The target is the R13L1/DRL21-like LRR repeat region domain-containing protein from Dendrobium chrysotoxum.

Target sequence: MHGIGKLKSLQGLDGFYVMNEIGYKIGELEHMNDLRQLRIKLLENVKDAEEACSAKIYQKRNLMDLSLEWNDIYISNWGPMVEHPSIPETLLNICDPYLDEKVLDNLQPHNSLKQLRIYSFMGARSAIWMNNMNSISNLECIRLEGCLEWQTLPPFGQLPFLKYLLPRDMPKAKLLDNKFHGNGKGCLFPSLKVN

Starting minibinder: SPDWSGLSYEEKLRALRELAEELAEEYARRLAEQGKMTYEEGVEFILKLAEFIINNGQRKGLSPEEMLEIIREELERLAE

The predicted pose of the binder on its target:
Amino acid sequence: MHGIGKLKSLQGLDGFYVMNEIGYKIGELEHMNDLRQLRIKLLENVKDAEEACSAKIYQKRNLMDLSLEWNDIYISNWGPMVEHPSIPETLLNICDPYLDEKVLDNLQPHNSLKQLRIYSFMGARSAIWMNNMNSISNLECIRLEGCLEWQTLPPFGQLPFLKYLLPRDMPKAKLLDNKFHGNGKGCLFPSLKVN
Amino acid sequence: SPDWSGLSYEEKLRALRELAEELAEEYARRLAEQGKMTYEEGVEFILKLAEFIINNGQRKGLSPEEMLEIIREELERLAE
């Protein structure tokens, strides 16, 4: 929908598709501060950190459910072809993992957030805010899918209310047990899908 | 090869997206005949592949002609 940012009192947005055209850029979200649920797609179309920051995700004080999605070409289990998804080197070479990392750094949500989903992120490191447990202390569920290059997970075990950590198709992710457990507070964690 | 001389960058991108739809139908038929996926799965996968290449190629500063070359290479690899 062109110009969806005019719907400032909208509480649920289950698909904002980022495009490089006026009225479709991620900055359309700037004044949508009543959102409780937001799914942003095609994040590869965000041009830089400043554009990501213009969405003002951190100002959305009622936001409880956030999904951040890049193009999911190799997550969707396209028939029988992918039990262990990988991206061809040719396609990996046109990605910009460093820019994807900076974009994610600038999509920090408000601490109200309870559910976080990240799909097809191509960076190798976590966002800075994901390593600051006070910034995300109310998270209850984290789903990470098809983040093929992501290596070091944040110390999610330190999150006091986390009930589910649901990684899928994360072949390079390493479980860092001391960081993962935090202060020894128990959480129920579904199995980490590791190759 | 398409003749895109005289087209702007944005016109070439539009033409590239239209060509990707034609390529998706062609290669989806081939992949279905090979039993690799259904026709419907093939069309959807190929359009997502083309959009991946176009969006990331634009960030990388590739020309539409370079993007088309990458699309064709990947489609031939899949149909092998």

All structures and changes in binding described here are computed, not measured.

The first design mutates binder glutamate 41 to methionine and lysine 48 to arginine, both in helix 2. Glu41 has no steady partner, while Lys48 makes a salt bridge with target Asp72 and a backbone hydrogen bond to Asn71. The result is a predicted loss, so the starting sequence remains the reference, the best design so far. No reliable binding pose emerges to show which mutation is responsible.

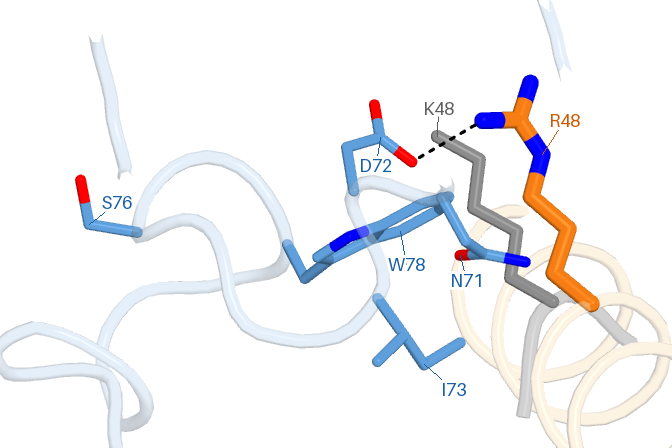
Lysine 48 to arginine near target Asn71 and Asp72, with the old side chain gray, the new one orange and target residues blue. Each close-up shows one of several predicted models, with close polar atoms joined by dashes; a bond that most other predictions lack is treated as absent in the text.

Next, binder phenylalanine 45 changes to tyrosine and glutamate 74 to glycine. Phe45 rests against target Ile73, Tyr74 and Trp78, and Glu74, in helix 3, against Leu91. The calculation strongly disfavors the pair. The binder cannot be placed with confidence, leaving the cause unclear.

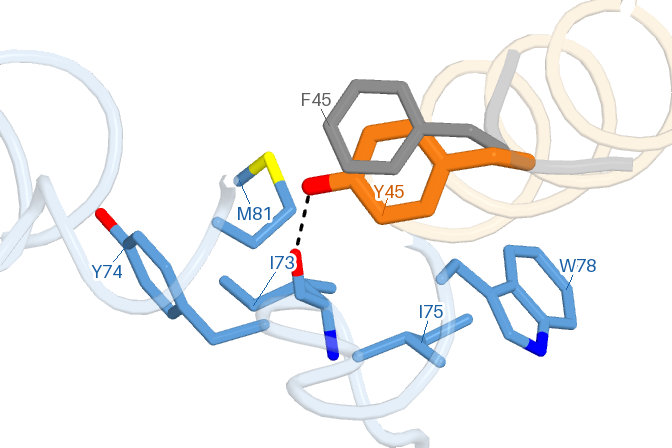
Phenylalanine 45 to tyrosine beside target Ile73, Tyr74 and Trp78.

Phenylalanine 45 to tyrosine is now paired with isoleucine 53 to glycine, which removes a helix 2 side chain lying against target Leu91 and Ile94. This is predicted to be advantageous and becomes the reference. Tyr45 meets target Ile73, Trp78 and Pro85, while Gly53 only grazes the old partners. Binder Glu41, Lys48 and Asn56 gain contacts with target Trp78, Ile75 and Asn71, respectively. The helix may settle differently, though neither mutation can be credited alone.

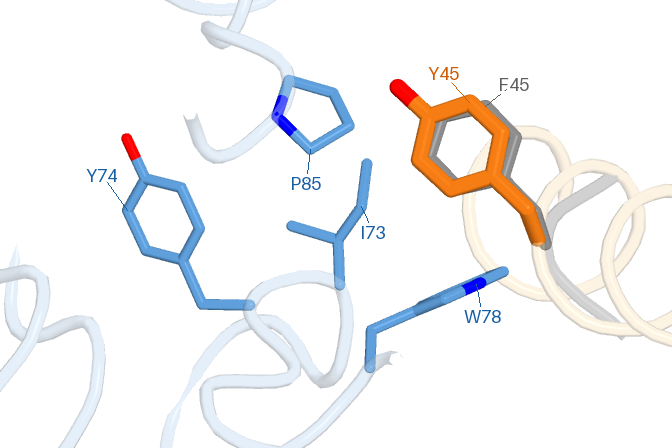
Phenylalanine 45 to tyrosine among target Ile73, Trp78 and Pro85.

Binder asparagine 55, which hydrogen-bonds to target Glu44 and touches Asn45, is mutated to histidine. A large predicted loss follows, with no dependable pose. The ring may not fit a polar site that suits a small amide.

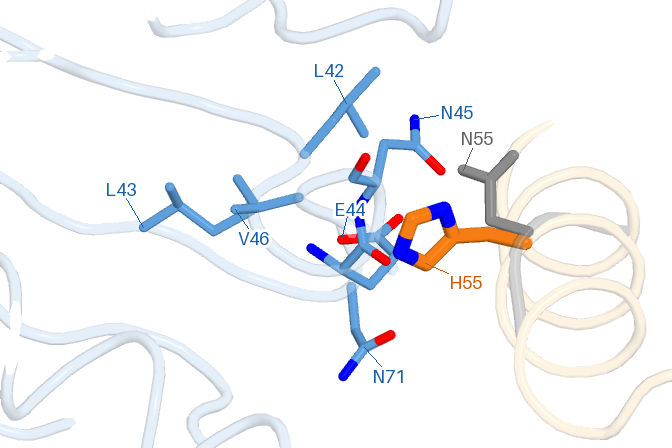
Asparagine 55 to histidine, overlaid on the reference pose near target Glu44 and Asn45.

The following design takes binder lysine 48 to arginine and lysine 60 to arginine. Lys48 pairs with target Asp72, while Lys60 touches Ile94 and hydrogen-bonds to the Asn93 backbone. The design is far inferior by the score. Arg48 keeps the same partners, and Arg60 moves its hydrogen bond to the backbone of target Cys95. Such modest differences do not explain the result.

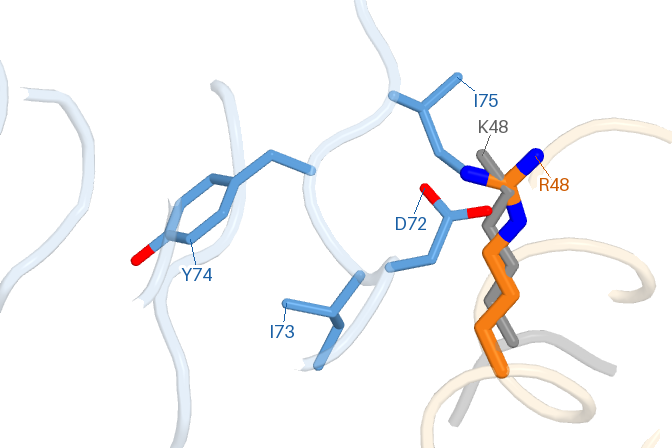
Lysine 48 to arginine beside target Asp72, Ile73 and Ile75.

Binder glutamate 41 to methionine is combined with phenylalanine 52 to methionine. Glu41 lies against target Trp78, and Phe52 against Asn71, Ile87, Leu91 and Cys95. The calculation favors this design, and both mutations are carried forward. Met41 stays on target Trp78, while Met52 exchanges Cys95 for Ile73. Flexible, nonpolar methionine may adapt well to these largely hydrophobic surfaces.

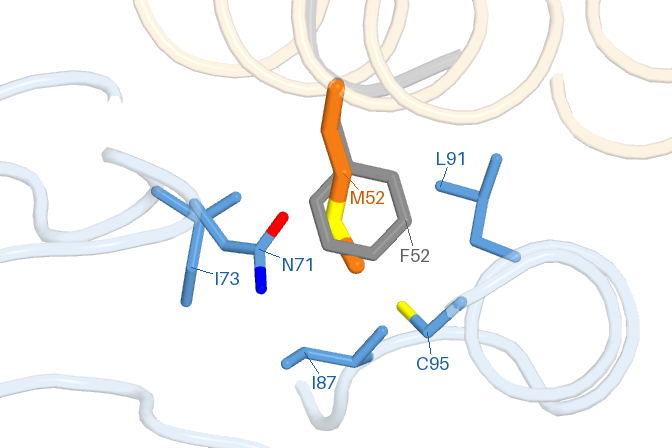
Phenylalanine 52 to methionine among target Asn71, Ile87 and Leu91.

Glutamate 74 to glycine is then made alone. In the current reference, this binder glutamate touches target Pro88 and hydrogen-bonds to Thr90. The predicted gain is large, making this the new reference. Binder Gly74 and Ile70 both form backbone hydrogen bonds to target Thr90, and Tyr45 gains a bond to the target's Pro85 backbone. Removing the side chain probably lets helix 3 approach more closely. The same mutation was strongly disfavored alongside Tyr45 in the starting sequence, so its value appears to depend on the other changes.

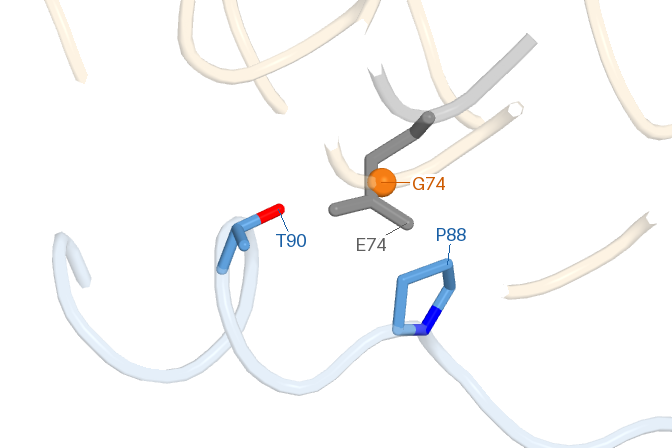
Glutamate 74 to glycine near target Pro88 and Thr90.

Another design mutates binder leucine 49 to alanine and isoleucine 71 to lysine. Leu49 sits against target Pro88 and Leu91, whereas Ile71 only brushes Leu91. Together they are expected to hurt badly, and no convincing complex is modelled. Alanine may leave a hydrophobic gap, or lysine may disturb the packing of the binder's own helices.

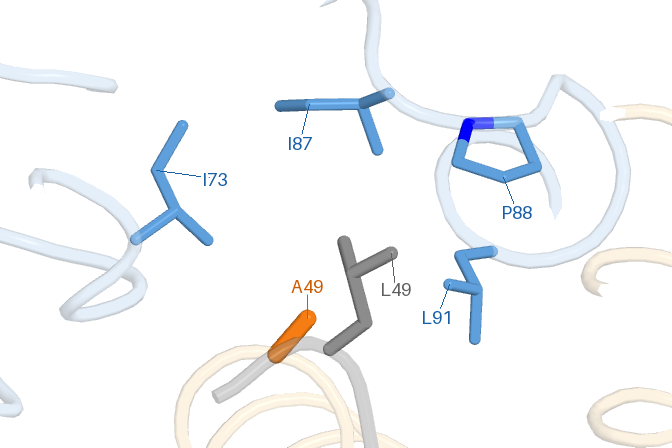
Leucine 49 to alanine, overlaid on the reference pose near target Pro88 and Leu91.

Binder leucine 49 next goes to phenylalanine, along with asparagine 56 to tyrosine. Leu49 covers target Pro88 and Leu91, while Asn56 hydrogen-bonds to Asn71 and touches Glu44, Ile94 and Cys95. This is predicted to be severely damaging. The pose becomes uncertain, perhaps because the added rings crowd a close-fitting surface.

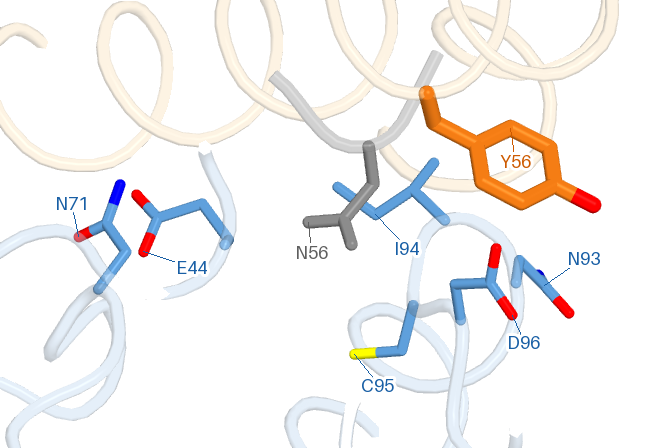
Asparagine 56 to tyrosine among target Glu44, Asn71, Ile94 and Cys95.

Lysine 60 to phenylalanine replaces a binder residue that leans on target Ile94 from the end of helix 2. The calculation strongly disfavors it. The binder adopts a different pose, with Phe60 on target Thr90. A hydrophobic replacement can apparently rearrange a complex instead of reinforcing an existing contact.

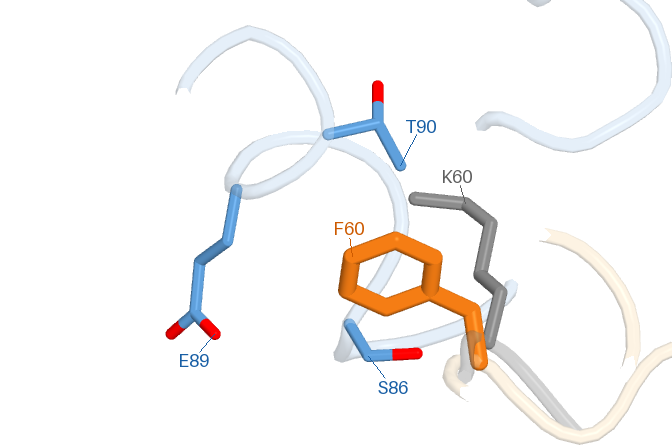
Lysine 60 to phenylalanine near target Ser86, Glu89 and Thr90, with the reference binder overlaid on the new pose.

Binder tyrosine 45 to phenylalanine comes with isoleucine 70 to aspartate. Tyr45 hydrogen-bonds to the backbone of target Pro85 and Ser86, and Ile70 nestles against Thr90, Leu91 and Ile94. The outcome is a large predicted loss, without a trustworthy pose. Either deleting the hydroxyl or placing a charge on a nonpolar patch could account for it.

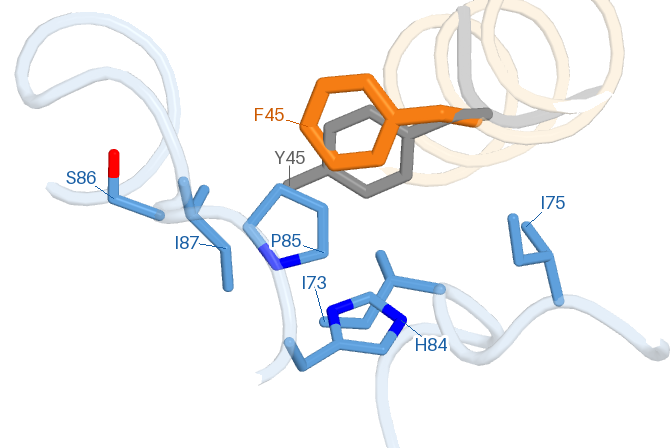
Tyrosine 45 to phenylalanine, overlaid on the reference pose near target His84, Pro85 and Ser86.

Asparagine 56 to valine alters only the binder residue that hydrogen-bonds to target Asn71 beside Glu44, Ile94 and Cys95. By the score, it is far inferior. Val56 retains only target Ile94 and Cys95, and binder Met52 shifts away from Ile87 and Leu91. The amide's hydrogen bond likely helps position this stretch of helix.

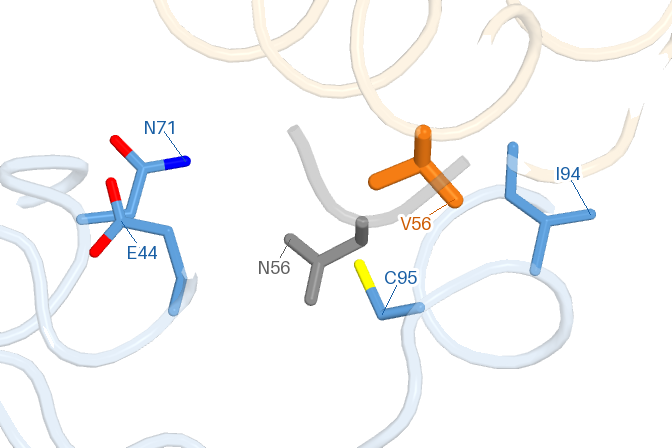
Asparagine 56 to valine beside target Asn71, Ile94 and Cys95.

Binder glutamate 44 changes to asparagine and arginine 59 to tyrosine. The binder's Glu44 touches target Ile75 and bonds to the Ser76 backbone. Arg59 forms a salt bridge with target Asp100 and bonds to the backbone of the target's own Glu44. The pair is expected to hurt greatly, and the binder finds no reliable placement. Tyrosine cannot supply the salt bridge, although either mutation may contribute.

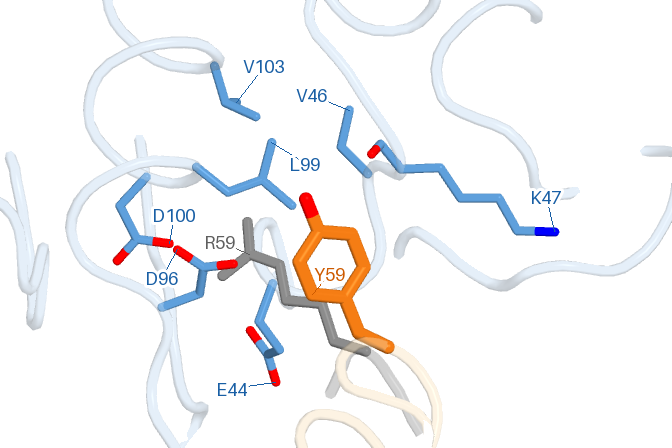
Arginine 59 to tyrosine, overlaid on the reference pose near target Glu44, Leu99 and Asp100.

Binder glutamate 44 to aspartate is tried with lysine 48 to arginine. Both original residues touch target Ile75, and Lys48 also runs along Asp72, Ile73 and Tyr74. The mutations are predicted to be tolerated, with no clear change, so the reference stands. Asp44 only skims the target, while Arg48 keeps the salt bridge to target Asp72 and bonds to its backbone. Small gains and losses may cancel.

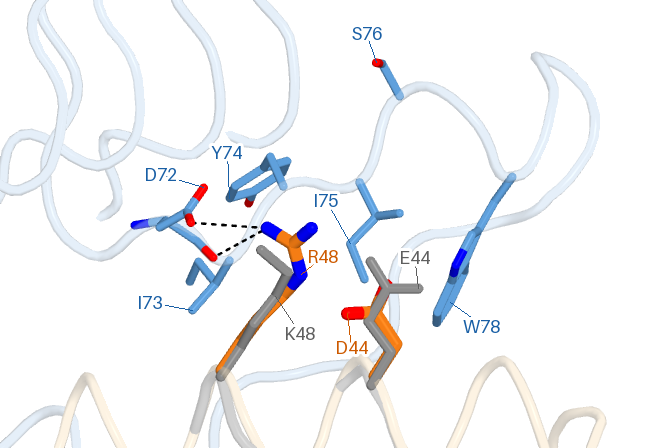
Lysine 48 to arginine and glutamate 44 to aspartate near target Asp72, Ile75 and Ser76.

Methionine 52 to phenylalanine restores the binder's original residue at a site facing target Asn71, Ile87 and Leu91. This gives a predicted loss. Phe52 adds a contact with target Cys95, but binder Ile70 loses its hydrogen bond to Thr90, and binder Asn56 and Arg59 lose some packing. The rigid ring may keep other residues from seating fully.

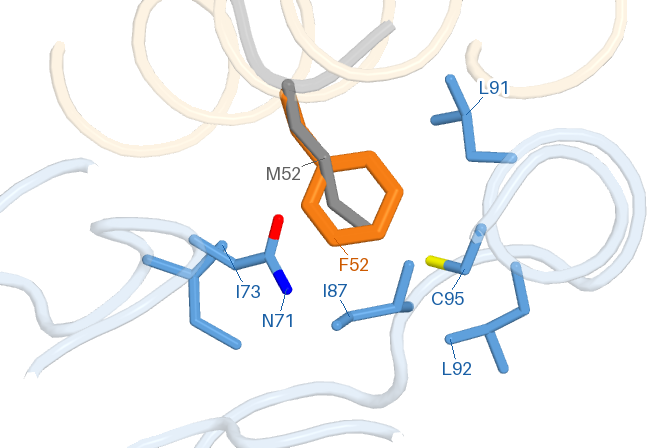
Methionine 52 to phenylalanine among target Asn71, Ile87, Leu91 and Cys95.

Binder arginine 59, which reaches target Glu44, Asp96, Leu99 and Asp100, is mutated to leucine. The change is predicted to be highly damaging and leaves no well-defined pose. As a single mutation, it suggests that this acidic patch needs arginine's charge, reach or hydrogen bonding.

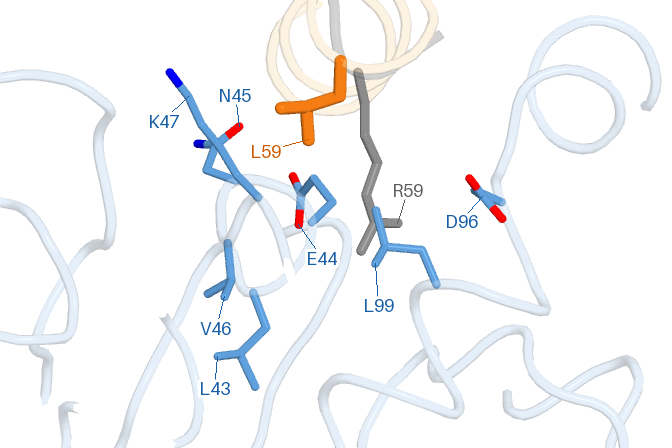
Arginine 59 to leucine, overlaid on the reference pose near target Glu44, Asp96 and Leu99.

Binder tyrosine 45 to leucine is joined by isoleucine 70 to proline. Tyr45 lies against target Ile75, His84 and Pro85, and Ile70 against Thr90, Leu91 and Ile94. The design is heavily disfavored by the calculation, and its placement is unresolved. Leucine lacks the ring and hydroxyl, while proline may distort helix 3.

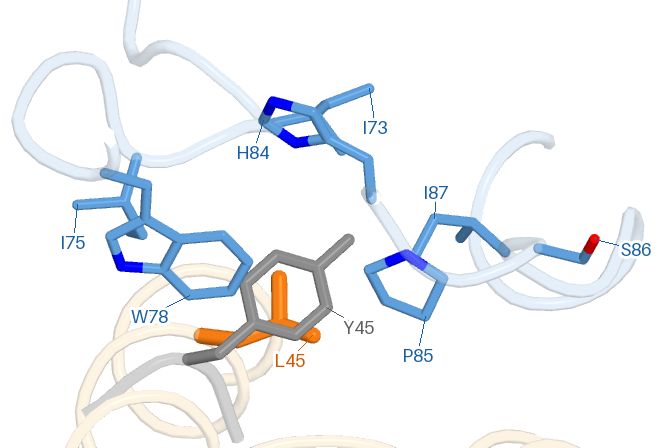
Tyrosine 45 to leucine near target Ile75, His84 and Pro85.

Isoleucine 70 to valine trims the binder side chain resting on target Thr90, Leu91 and Ile94. It is neither superior nor inferior by the score, and the reference is kept. Val70 preserves those contacts and the backbone hydrogen bond, while binder Leu62 now reaches target Ile94. A smaller branched hydrophobic residue seems sufficient.

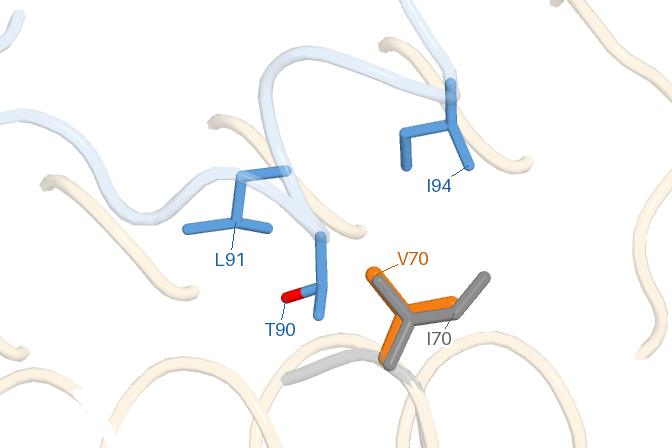
Isoleucine 70 to valine beside target Thr90, Leu91 and Ile94.

The best design overall carries Met41, Tyr45, Met52, Gly53 and Gly74. It shows a large predicted gain over the start and has a confidently modelled interface.

Final sequence: SPDWSGLSYEEKLRALRELAEELAEEYARRLAEQGKMTYEMGVEYILKLAEMGINNGQRKGLSPEEMLEIIREGLERLAE

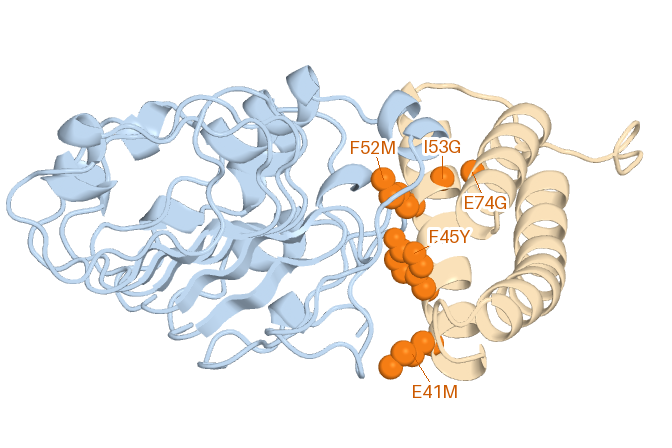
The final complex, with the target pale blue, the binder pale orange and side chains that differ from the start as orange spheres.

Against this target, the predictions favor a closely seated hydrophobic center flanked by polar anchors. Binder Leu49, Met52 and Ile70 gather around target Leu91, with methionine preferred to phenylalanine at 52 and valine acceptable at 70. In this setting, glycine at binder position 74 lets the helix 3 backbone meet target Thr90. Binder Met41, on target Trp78, and Gly53 belong to favored combinations, but their separate worth is unknown.

For anchors, the favored binder keeps Tyr45 at the target's Pro85 and Ser86 backbone, a positive residue at 48 for target Asp72, small amides at 55 and 56 for target Glu44 and Asn71, and Arg59 for target Asp100. The predictions argue against histidine at binder position 55 and nonpolar replacements at 56, 59 or 60. On the weaker evidence of paired mutations, they also discourage resizing binder Leu49, removing the hydroxyl of Tyr45, and putting a negative charge or proline at 70.